# Fitting an antibody to an acidic, partly hydrophobic site on a DUF982 protein

This site mixes carboxylates with exposed hydrophobic side chains on a largely helical surface. A binder has to cover the greasy parts without stripping water from an acid and leaving it unpartnered. The target is a DUF982 domain-containing protein from Mesorhizobium, and the binder is an antibody Fv.

Target sequence: MLRRRFNRTCLSPHDLDICERVFDQVCADEQLDPLDPDTEILAVMVVAIFRNAHTSERELLEAVRSRRQKVAGTAH

Starting Fv: VH: QVQLVQSGAEVKKPGASVKVSCKASGYTFRSYVINWVRQAPGQGLEWMGWIARRFGVTDYAQKVQGRVTMTADTSTSTAYMDLRSLRSDDTAVYYCARAASRYSFASLGVWGQGTTVTVSS VL: DIVMTQTPLSLSVTPGQPASISCKSSQSLLFSDGNTSLYWYLQKPGQPPQLLIYEVSNRASGVPDRFSGSGSGTDFTLKISRVEAEDVGIYYCMQAVQLPLTFGQGTKVEIK

Backbone model:
């Protein structure tokens, strides 16, 4: 039985639009092509972060950037 | 250009299942959300659900939750809607629709031609 | 669910004359970011719906400038400045503030 770790299970259209804009901004930051299938892991991570906390677009972008800097810096 | 081409008309009995296909062309299929909308004879439009393949997100209207599965096959650029335990009030034209842009998932900018599903005893 | 109510449900228009369709939502469609998720579609006879207006007032690609949308909060309007024969069909408003996406009942526009 899953614990109470889930805060939101249903995303509004606006929520997905936020996730798309954040995904594209992070792709731009890292010079990734957002249409490349290799970016799917990033896309799934953006949604996972959004679902675990109710964040604004700005807060989501910062959280994703922070996670990405740790990955890029040391742990491939 | 950008097209969504749906499978042909279906006639079913109550209790059966139907699987409608929606083949996309002219764009990067995995990057756009696919919505499913139905229209009963002489009635308005009813949203059934969507699949955002790249994000791993699928949501269904409560009315059909538990009876519908929406999937996408990126290798064939084809979305599917499988509706089970059919009832006579599932008789409708079923449309797939793509978002107009990657930044407005609910703006239904490109529509398939529709698939007529008739459920009758 | 957000209920979308259109008026009138039917319109008969002399070609070249204006037409106006009202859409009212059961709750505000305004997001906290200032965007309003209200859409208009036209379904011509025997065709799938086509997007006309997104986010209240923006015309979709290829939509003539005789179509305009306006409104805020819960009250929205689609205007056709000069109705042409090709504008015949059923017009739907739709909200996308929350799931499920919901449509108005439709407004049938006919030529007199």

Every structure and outcome here is a computed prediction, and none is a laboratory measurement. Binder residues carry H: for the heavy chain or L: for the light chain, while target residues have no prefix. Numbering runs sequentially along each chain. Each round modifies the incumbent, the best design so far.

## Round 1: H:F55T and H:Y103R

With H:F55T and H:Y103R together, predicted binding is reduced. In the starting design, H:F55 of CDR-H2 lies against target C19, E20, A43 and V47, while H:Y103 of CDR-H3 covers E20, R21 and D24 and hydrogen bonds to D24.

The variant cannot be placed reliably, so its contacts are unknown. Threonine probably covers too little of the surface under the phenyl ring, but either substitution could be responsible. The starting design remains the incumbent.

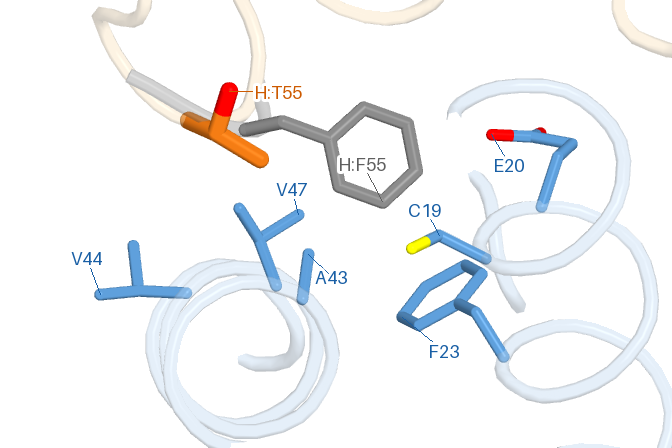
H:F55T is shown with the old side chain in gray, the new one in orange, and target C19, E20, F23, A43, V44 and V47 in blue. Here and below, any dashes link polar atoms that lie close in one sampled model; the text follows the consensus of the predictions, so the two can differ.

## Round 2: H:R53L and H:R54K

The variant carrying H:R53L and H:R54K is expected to be a stronger binder. Leucine gives up the salt bridge from H:R53 to E40 and finds no lasting partner. H:K54 keeps the arginine's salt bridge to E20 and its packing against F23 and A43, though not its hydrogen bond to the P34 backbone. H:W50 also loses touch with S12.

These losses do not explain the gain. Lysine's slimmer tip may sit more easily between an acid and a hydrophobic wall. Both substitutions are carried forward.

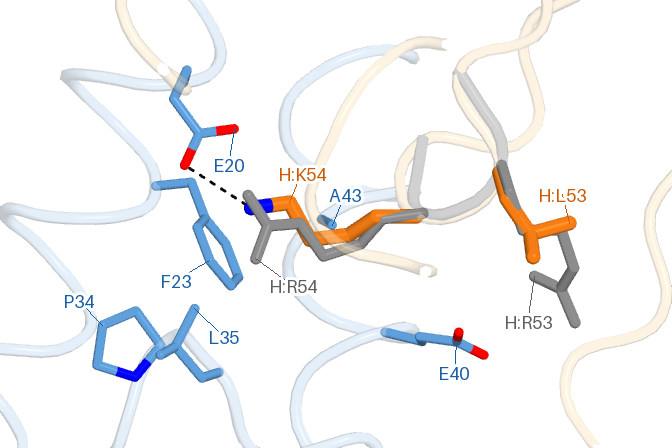
H:R54K and H:R53L appear with target E20, F23, P34, L35, E40 and A43.

## Round 3: H:F55H, H:R102K and H:Y103F

Combining H:F55H, H:R102K and H:Y103F sharply reduces predicted binding. Histidine retains the ring's contacts with L16, C19, A43 and V47, and hydrogen bonds to E20 and the A43 backbone. However, H:K102 only grazes E20, where arginine forms salt bridges with E20 and D24 and leans on L35. H:F103 loses the D24 hydrogen bond and the R21 contact.

These conservative-looking substitutions leave D24 without its polar partners and put a polar ring on hydrophobic surface. Either effect could be costly, and the incumbent stays.

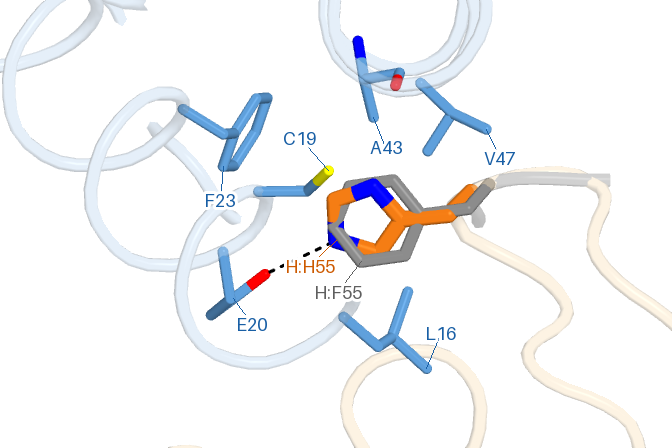
H:F55H is drawn among target L16, C19, E20, F23, A43 and V47.

## Round 4: H:S104D

On its own, H:S104D gives what is expected to be a weaker binder. Serine merely brushes D17. Aspartate makes a backbone hydrogen bond to that residue, but neighbouring H:F105 loses its own, and the new carboxylate sits close to that of D17. Charge repulsion is the likely cost, and serine is retained.

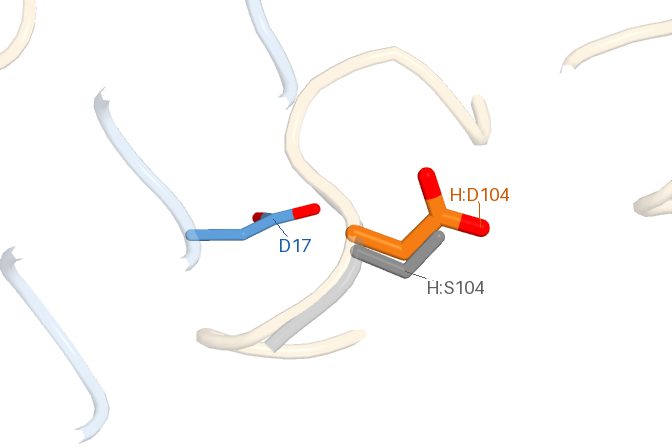
H:S104D is shown beside target D17.

## Round 5: H:T28I, H:D59L and L:F31K

After H:T28I, H:D59L and L:F31K, predicted binding falls. H:I28 rests on L35 just as threonine does, and L:K31 still meets target H14. H:L59 settles against L11, whereas aspartate only skims C10 and L11.

The contacts offer no clear cause, although lysine may be a poorer partner than an aromatic ring for the target histidine. None of the substitutions is kept.

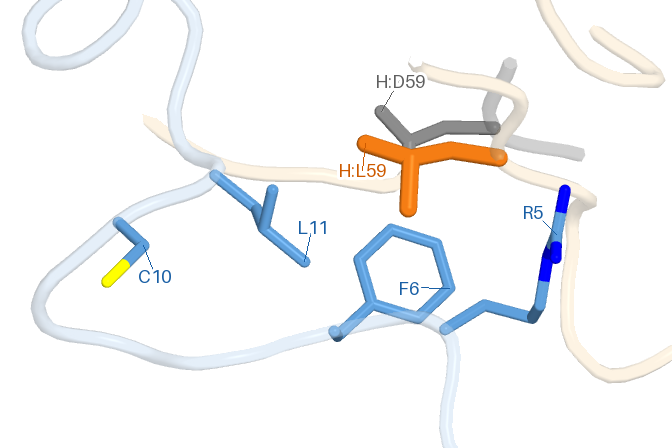
H:D59L appears with target R5, F6, C10 and L11.

## Round 6: H:S31Y, H:F55N and H:D59F

H:S31Y, H:F55N and H:D59F are expected to make a much weaker binder, and no dependable model of the complex emerges. In the incumbent, H:S31 and H:D59 make only glancing contact, while H:F55 spans L16, C19, E20, A43 and V47.

Replacing that ring with a small amide is the obvious suspect, though the added aromatics could also crowd the interface. The incumbent holds.

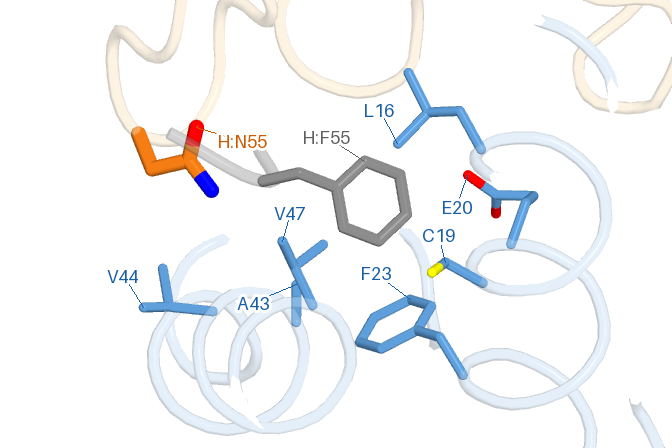
H:F55N, laid onto the incumbent's pose, is shown with target L16, C19, E20, F23, A43, V44 and V47.

## Round 7: L:L30V and L:V97F

Substituting L:L30V and L:V97F leaves predicted binding essentially unchanged. Neither residue at L:30 engages the target persistently. L:V97 lightly brushes S12 and P13, and phenylalanine reaches S12 just as faintly. Both positions seem too peripheral for these changes to matter, and neither substitution is adopted.

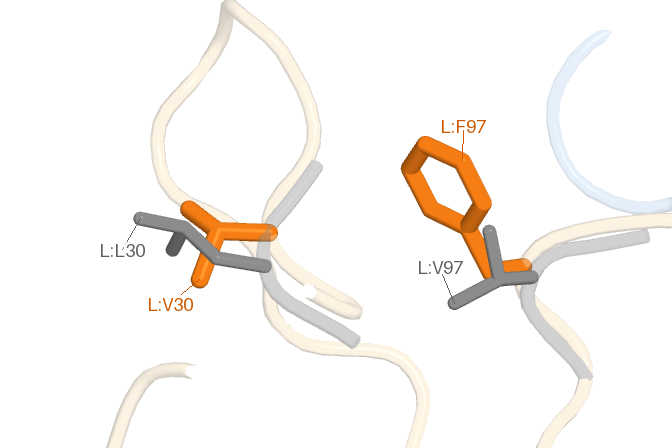
L:V97F and L:L30V are shown with no target residue near enough to draw.

## Round 8: H:L53R

Returning to arginine with H:L53R improves predicted binding. Where leucine has no steady partner, arginine restores the salt bridge to E40, and H:R30 gains a hydrogen bond to the L35 backbone. A long cationic side chain plausibly suits this acidic edge.

This becomes the incumbent. It differs from the start only by H:R54K, so lysine is favored in its own right, and the gain in round 2 apparently comes despite the leucine.

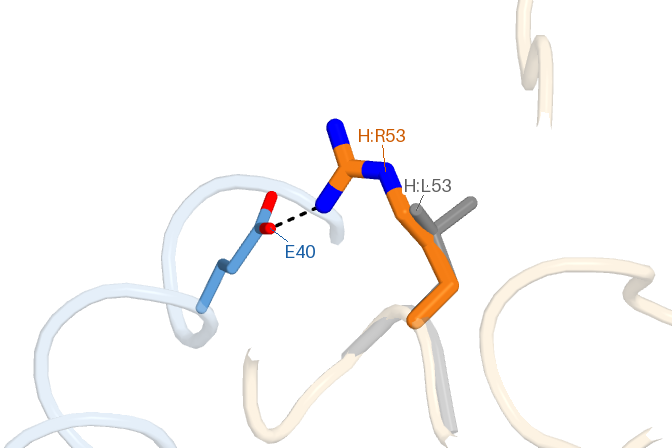
H:L53R is drawn next to target E40.

## Round 9: H:R30W, H:K54Y and H:Y103K

With H:R30W, H:K54Y and H:Y103K, predicted binding is greatly reduced. Tryptophan lies along L35, D36 and P37 but lacks arginine's hydrogen bond to the L35 backbone. H:Y54 preserves the packing against F23 and A43 while losing the E20 salt bridge. H:K103 abandons tyrosine's contacts with E20, R21 and D24 and scarcely reaches D17.

Covering this area without a countercharge for E20 may be especially expensive, but the effects cannot be separated. The incumbent is unchanged.

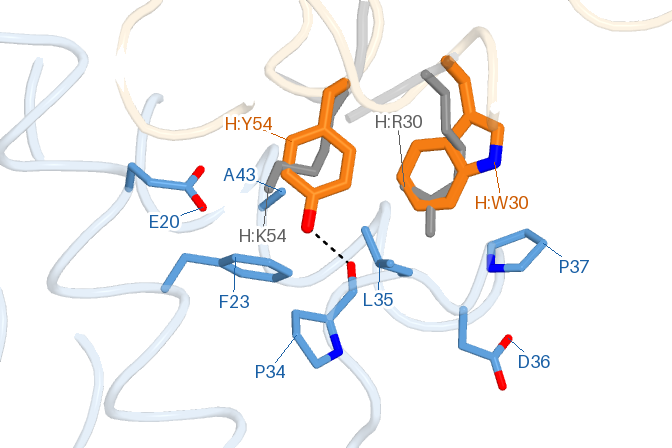
H:R30W and H:K54Y appear with target E20, F23, P34, L35, D36, P37 and A43.

## Round 10: H:R53N and H:Y103I

The pair H:R53N and H:Y103I is expected to yield a weaker binder. Asparagine, short and neutral, loses the E40 salt bridge. Isoleucine keeps contact with E20 but lets go of R21 and D24.

The loss at H:53 agrees with round 8 and could account for the result, leaving the share of H:103 uncertain. Both are discarded.

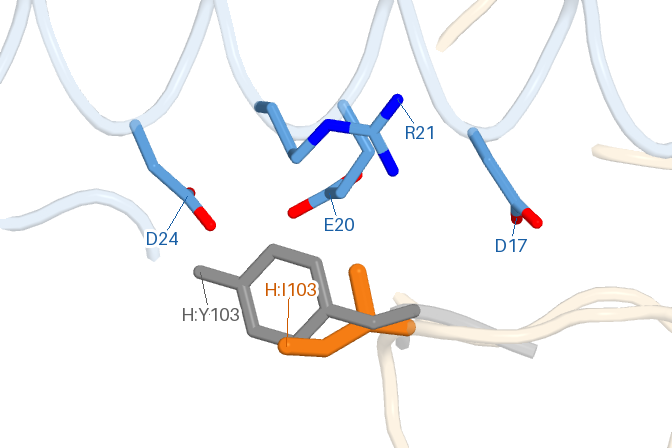
H:Y103I is shown with target D17, E20, R21 and D24.

## Round 11: H:S31I, H:W50T and L:F31L

Under H:S31I, H:W50T and L:F31L, predicted binding holds about level. Threonine loses the tryptophan's contacts with S12, P13 and L16. H:I31 sits more fully against L35 than serine does, and L:L31 maintains contact with target H14. Elsewhere, H:F105 gains P13 and loses its packing against E20, and H:R102 leaves L35.

Gains may offset losses, or the tryptophan may contribute less than its size suggests. The incumbent stays.

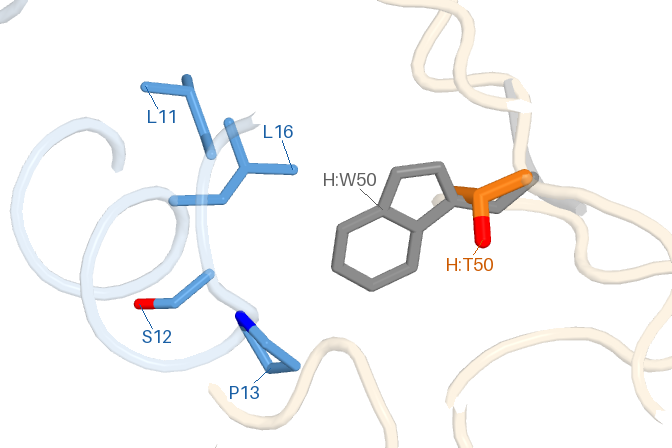
H:W50T is drawn with target L11, S12, P13 and L16.

## Round 12: H:A52R

The single substitution H:A52R is expected to produce a far weaker binder. Alanine only just reaches L16, and the arginine variant has no trustworthy placement on the target.

There is probably no room for a long, charged side chain here, however acidic the wider surface. A position with little contact can still be tightly constrained. Alanine is retained.

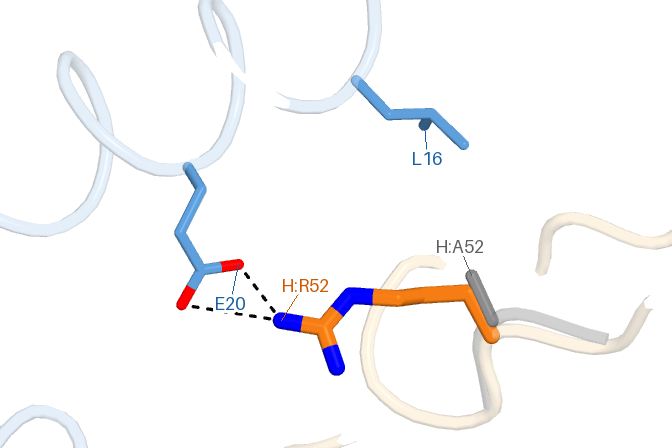
H:A52R appears beside target L16 and E20.

## Round 13: H:K54G and L:A96G

Introducing H:K54G and L:A96G reduces predicted binding severely and leaves the bound arrangement uncertain. Glycine removes the side chain that pairs with E20 and lies against F23 and A43, whereas L:A96 has only a marginal contact with P13 to lose.

The lysine is the likelier cause, although either glycine could also loosen its loop. Neither goes forward.

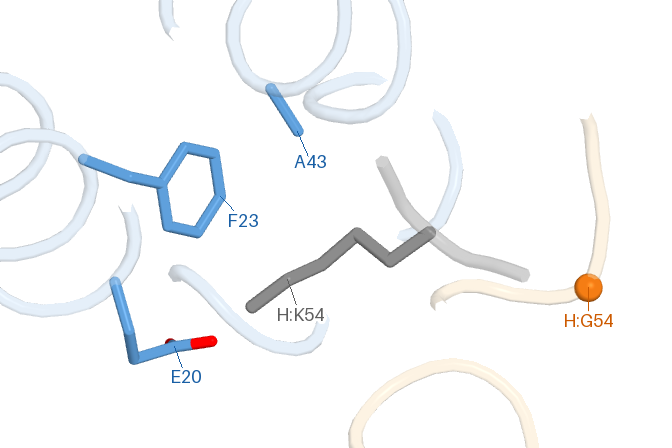
H:K54G, laid onto the incumbent's pose, is shown with target E20, F23 and A43.

## Round 14: H:T28R and H:F55R

An Fv with H:T28R and H:F55R is expected to be a much weaker binder. The incumbent's H:T28 rests on L35, and its H:F55 covers the patch around L16, C19, A43 and V47. The variant gives no reliable pose for comparison.

Burying a charge on that patch is probably unfavorable. Every replacement of H:F55 so far accompanies a decline, though always alongside other substitutions. The incumbent stands.

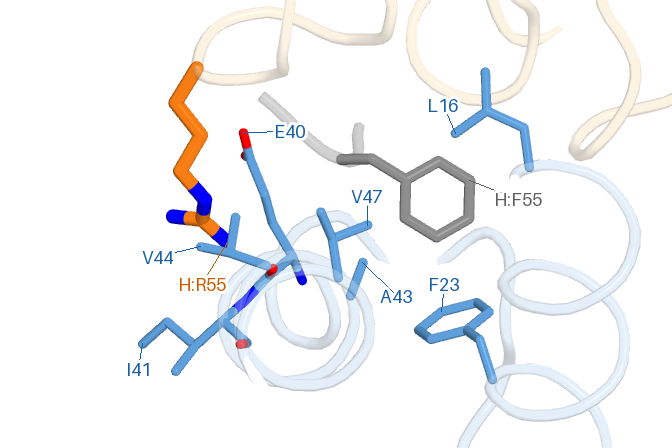
H:F55R, laid onto the incumbent's pose, appears with target L16, F23, E40, I41, A43, V44 and V47.

## Round 15: H:D59W, H:Y103K and H:F105H

With H:D59W, H:Y103K and H:F105H, predicted binding is improved. Tryptophan packs against C10, where aspartate only skims T9 and L11. H:H105 keeps phenylalanine's contacts with L16, D17 and E20, and adds a hydrogen bond to E20 and a backbone hydrogen bond to D17. H:K103 again trades tyrosine's contacts, including the D24 hydrogen bond, for a faint touch on D17.

Tyrosine is therefore dispensable in this combination. Histidine plausibly suits a spot that offers both packing and polar partners, but no substitution can be credited individually. All three are kept.

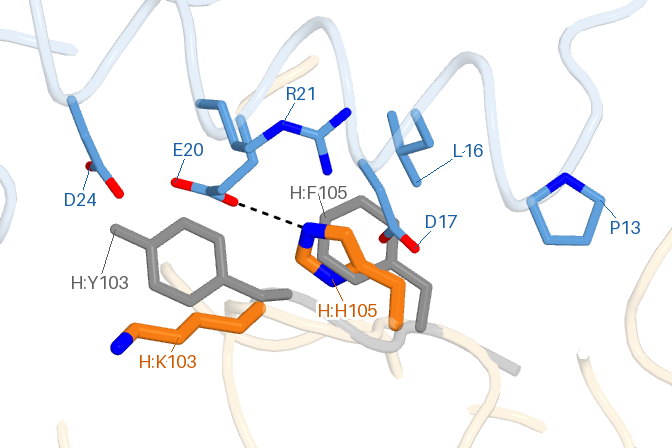
H:F105H and H:Y103K are shown with target P13, L16, D17, E20, R21 and D24.

## The resulting design and what the target wants

The round 15 variant is the best overall and is expected to be a much stronger binder than the start. It carries H:R54K, H:D59W, H:Y103K and H:F105H, and its interface is modelled with confidence.

Final Fv: VH: QVQLVQSGAEVKKPGASVKVSCKASGYTFRSYVINWVRQAPGQGLEWMGWIARKFGVTWYAQKVQGRVTMTADTSTSTAYMDLRSLRSDDTAVYYCARAASRKSHASLGVWGQGTTVTVSS VL: DIVMTQTPLSLSVTPGQPASISCKSSQSLLFSDGNTSLYWYLQKPGQPPQLLIYEVSNRASGVPDRFSGSGSGTDFTLKISRVEAEDVGIYYCMQAVQLPLTFGQGTKVEIK

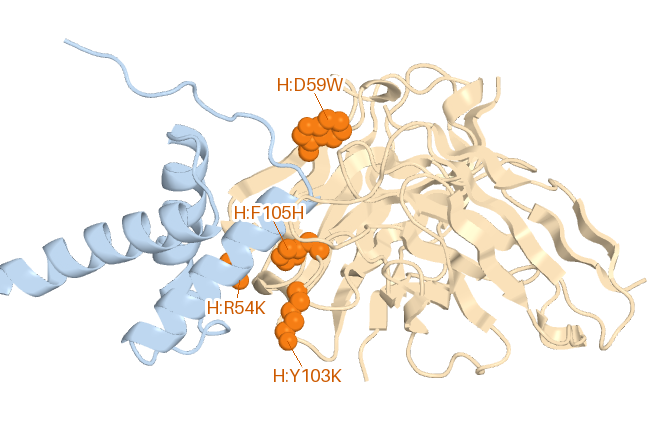
The whole complex is shown with the target in pale blue, the binder in pale orange and the side chains that differ from the start as orange spheres.

The predictions favor positive charges placed against particular acids. The best-supported choices are arginine at H:53 for E40, and lysine at H:54, which pairs with E20 while lying against F23 and A43. H:R102 bridges E20 and D24, and H:R30 reaches E40 and the L35 backbone, though neither is tested alone.

Beside those charges, the models favor phenylalanine at H:55 over L16, C19, A43 and V47. They also favor, as a set with H:K103, a hydrogen-bonding ring at H:105 and tryptophan at H:59. H:W50, H:A106, L:L99 and L:F31 cover the area around target P13 and H14, where some variation appears tolerable.

The predictions argue against an acid at H:104 next to D17, a bulky charged residue at H:52, neutral residues at H:53 or H:54, and polar or charged replacements for H:F55. Positive charge seems to help where it has both room and a carboxylate to meet.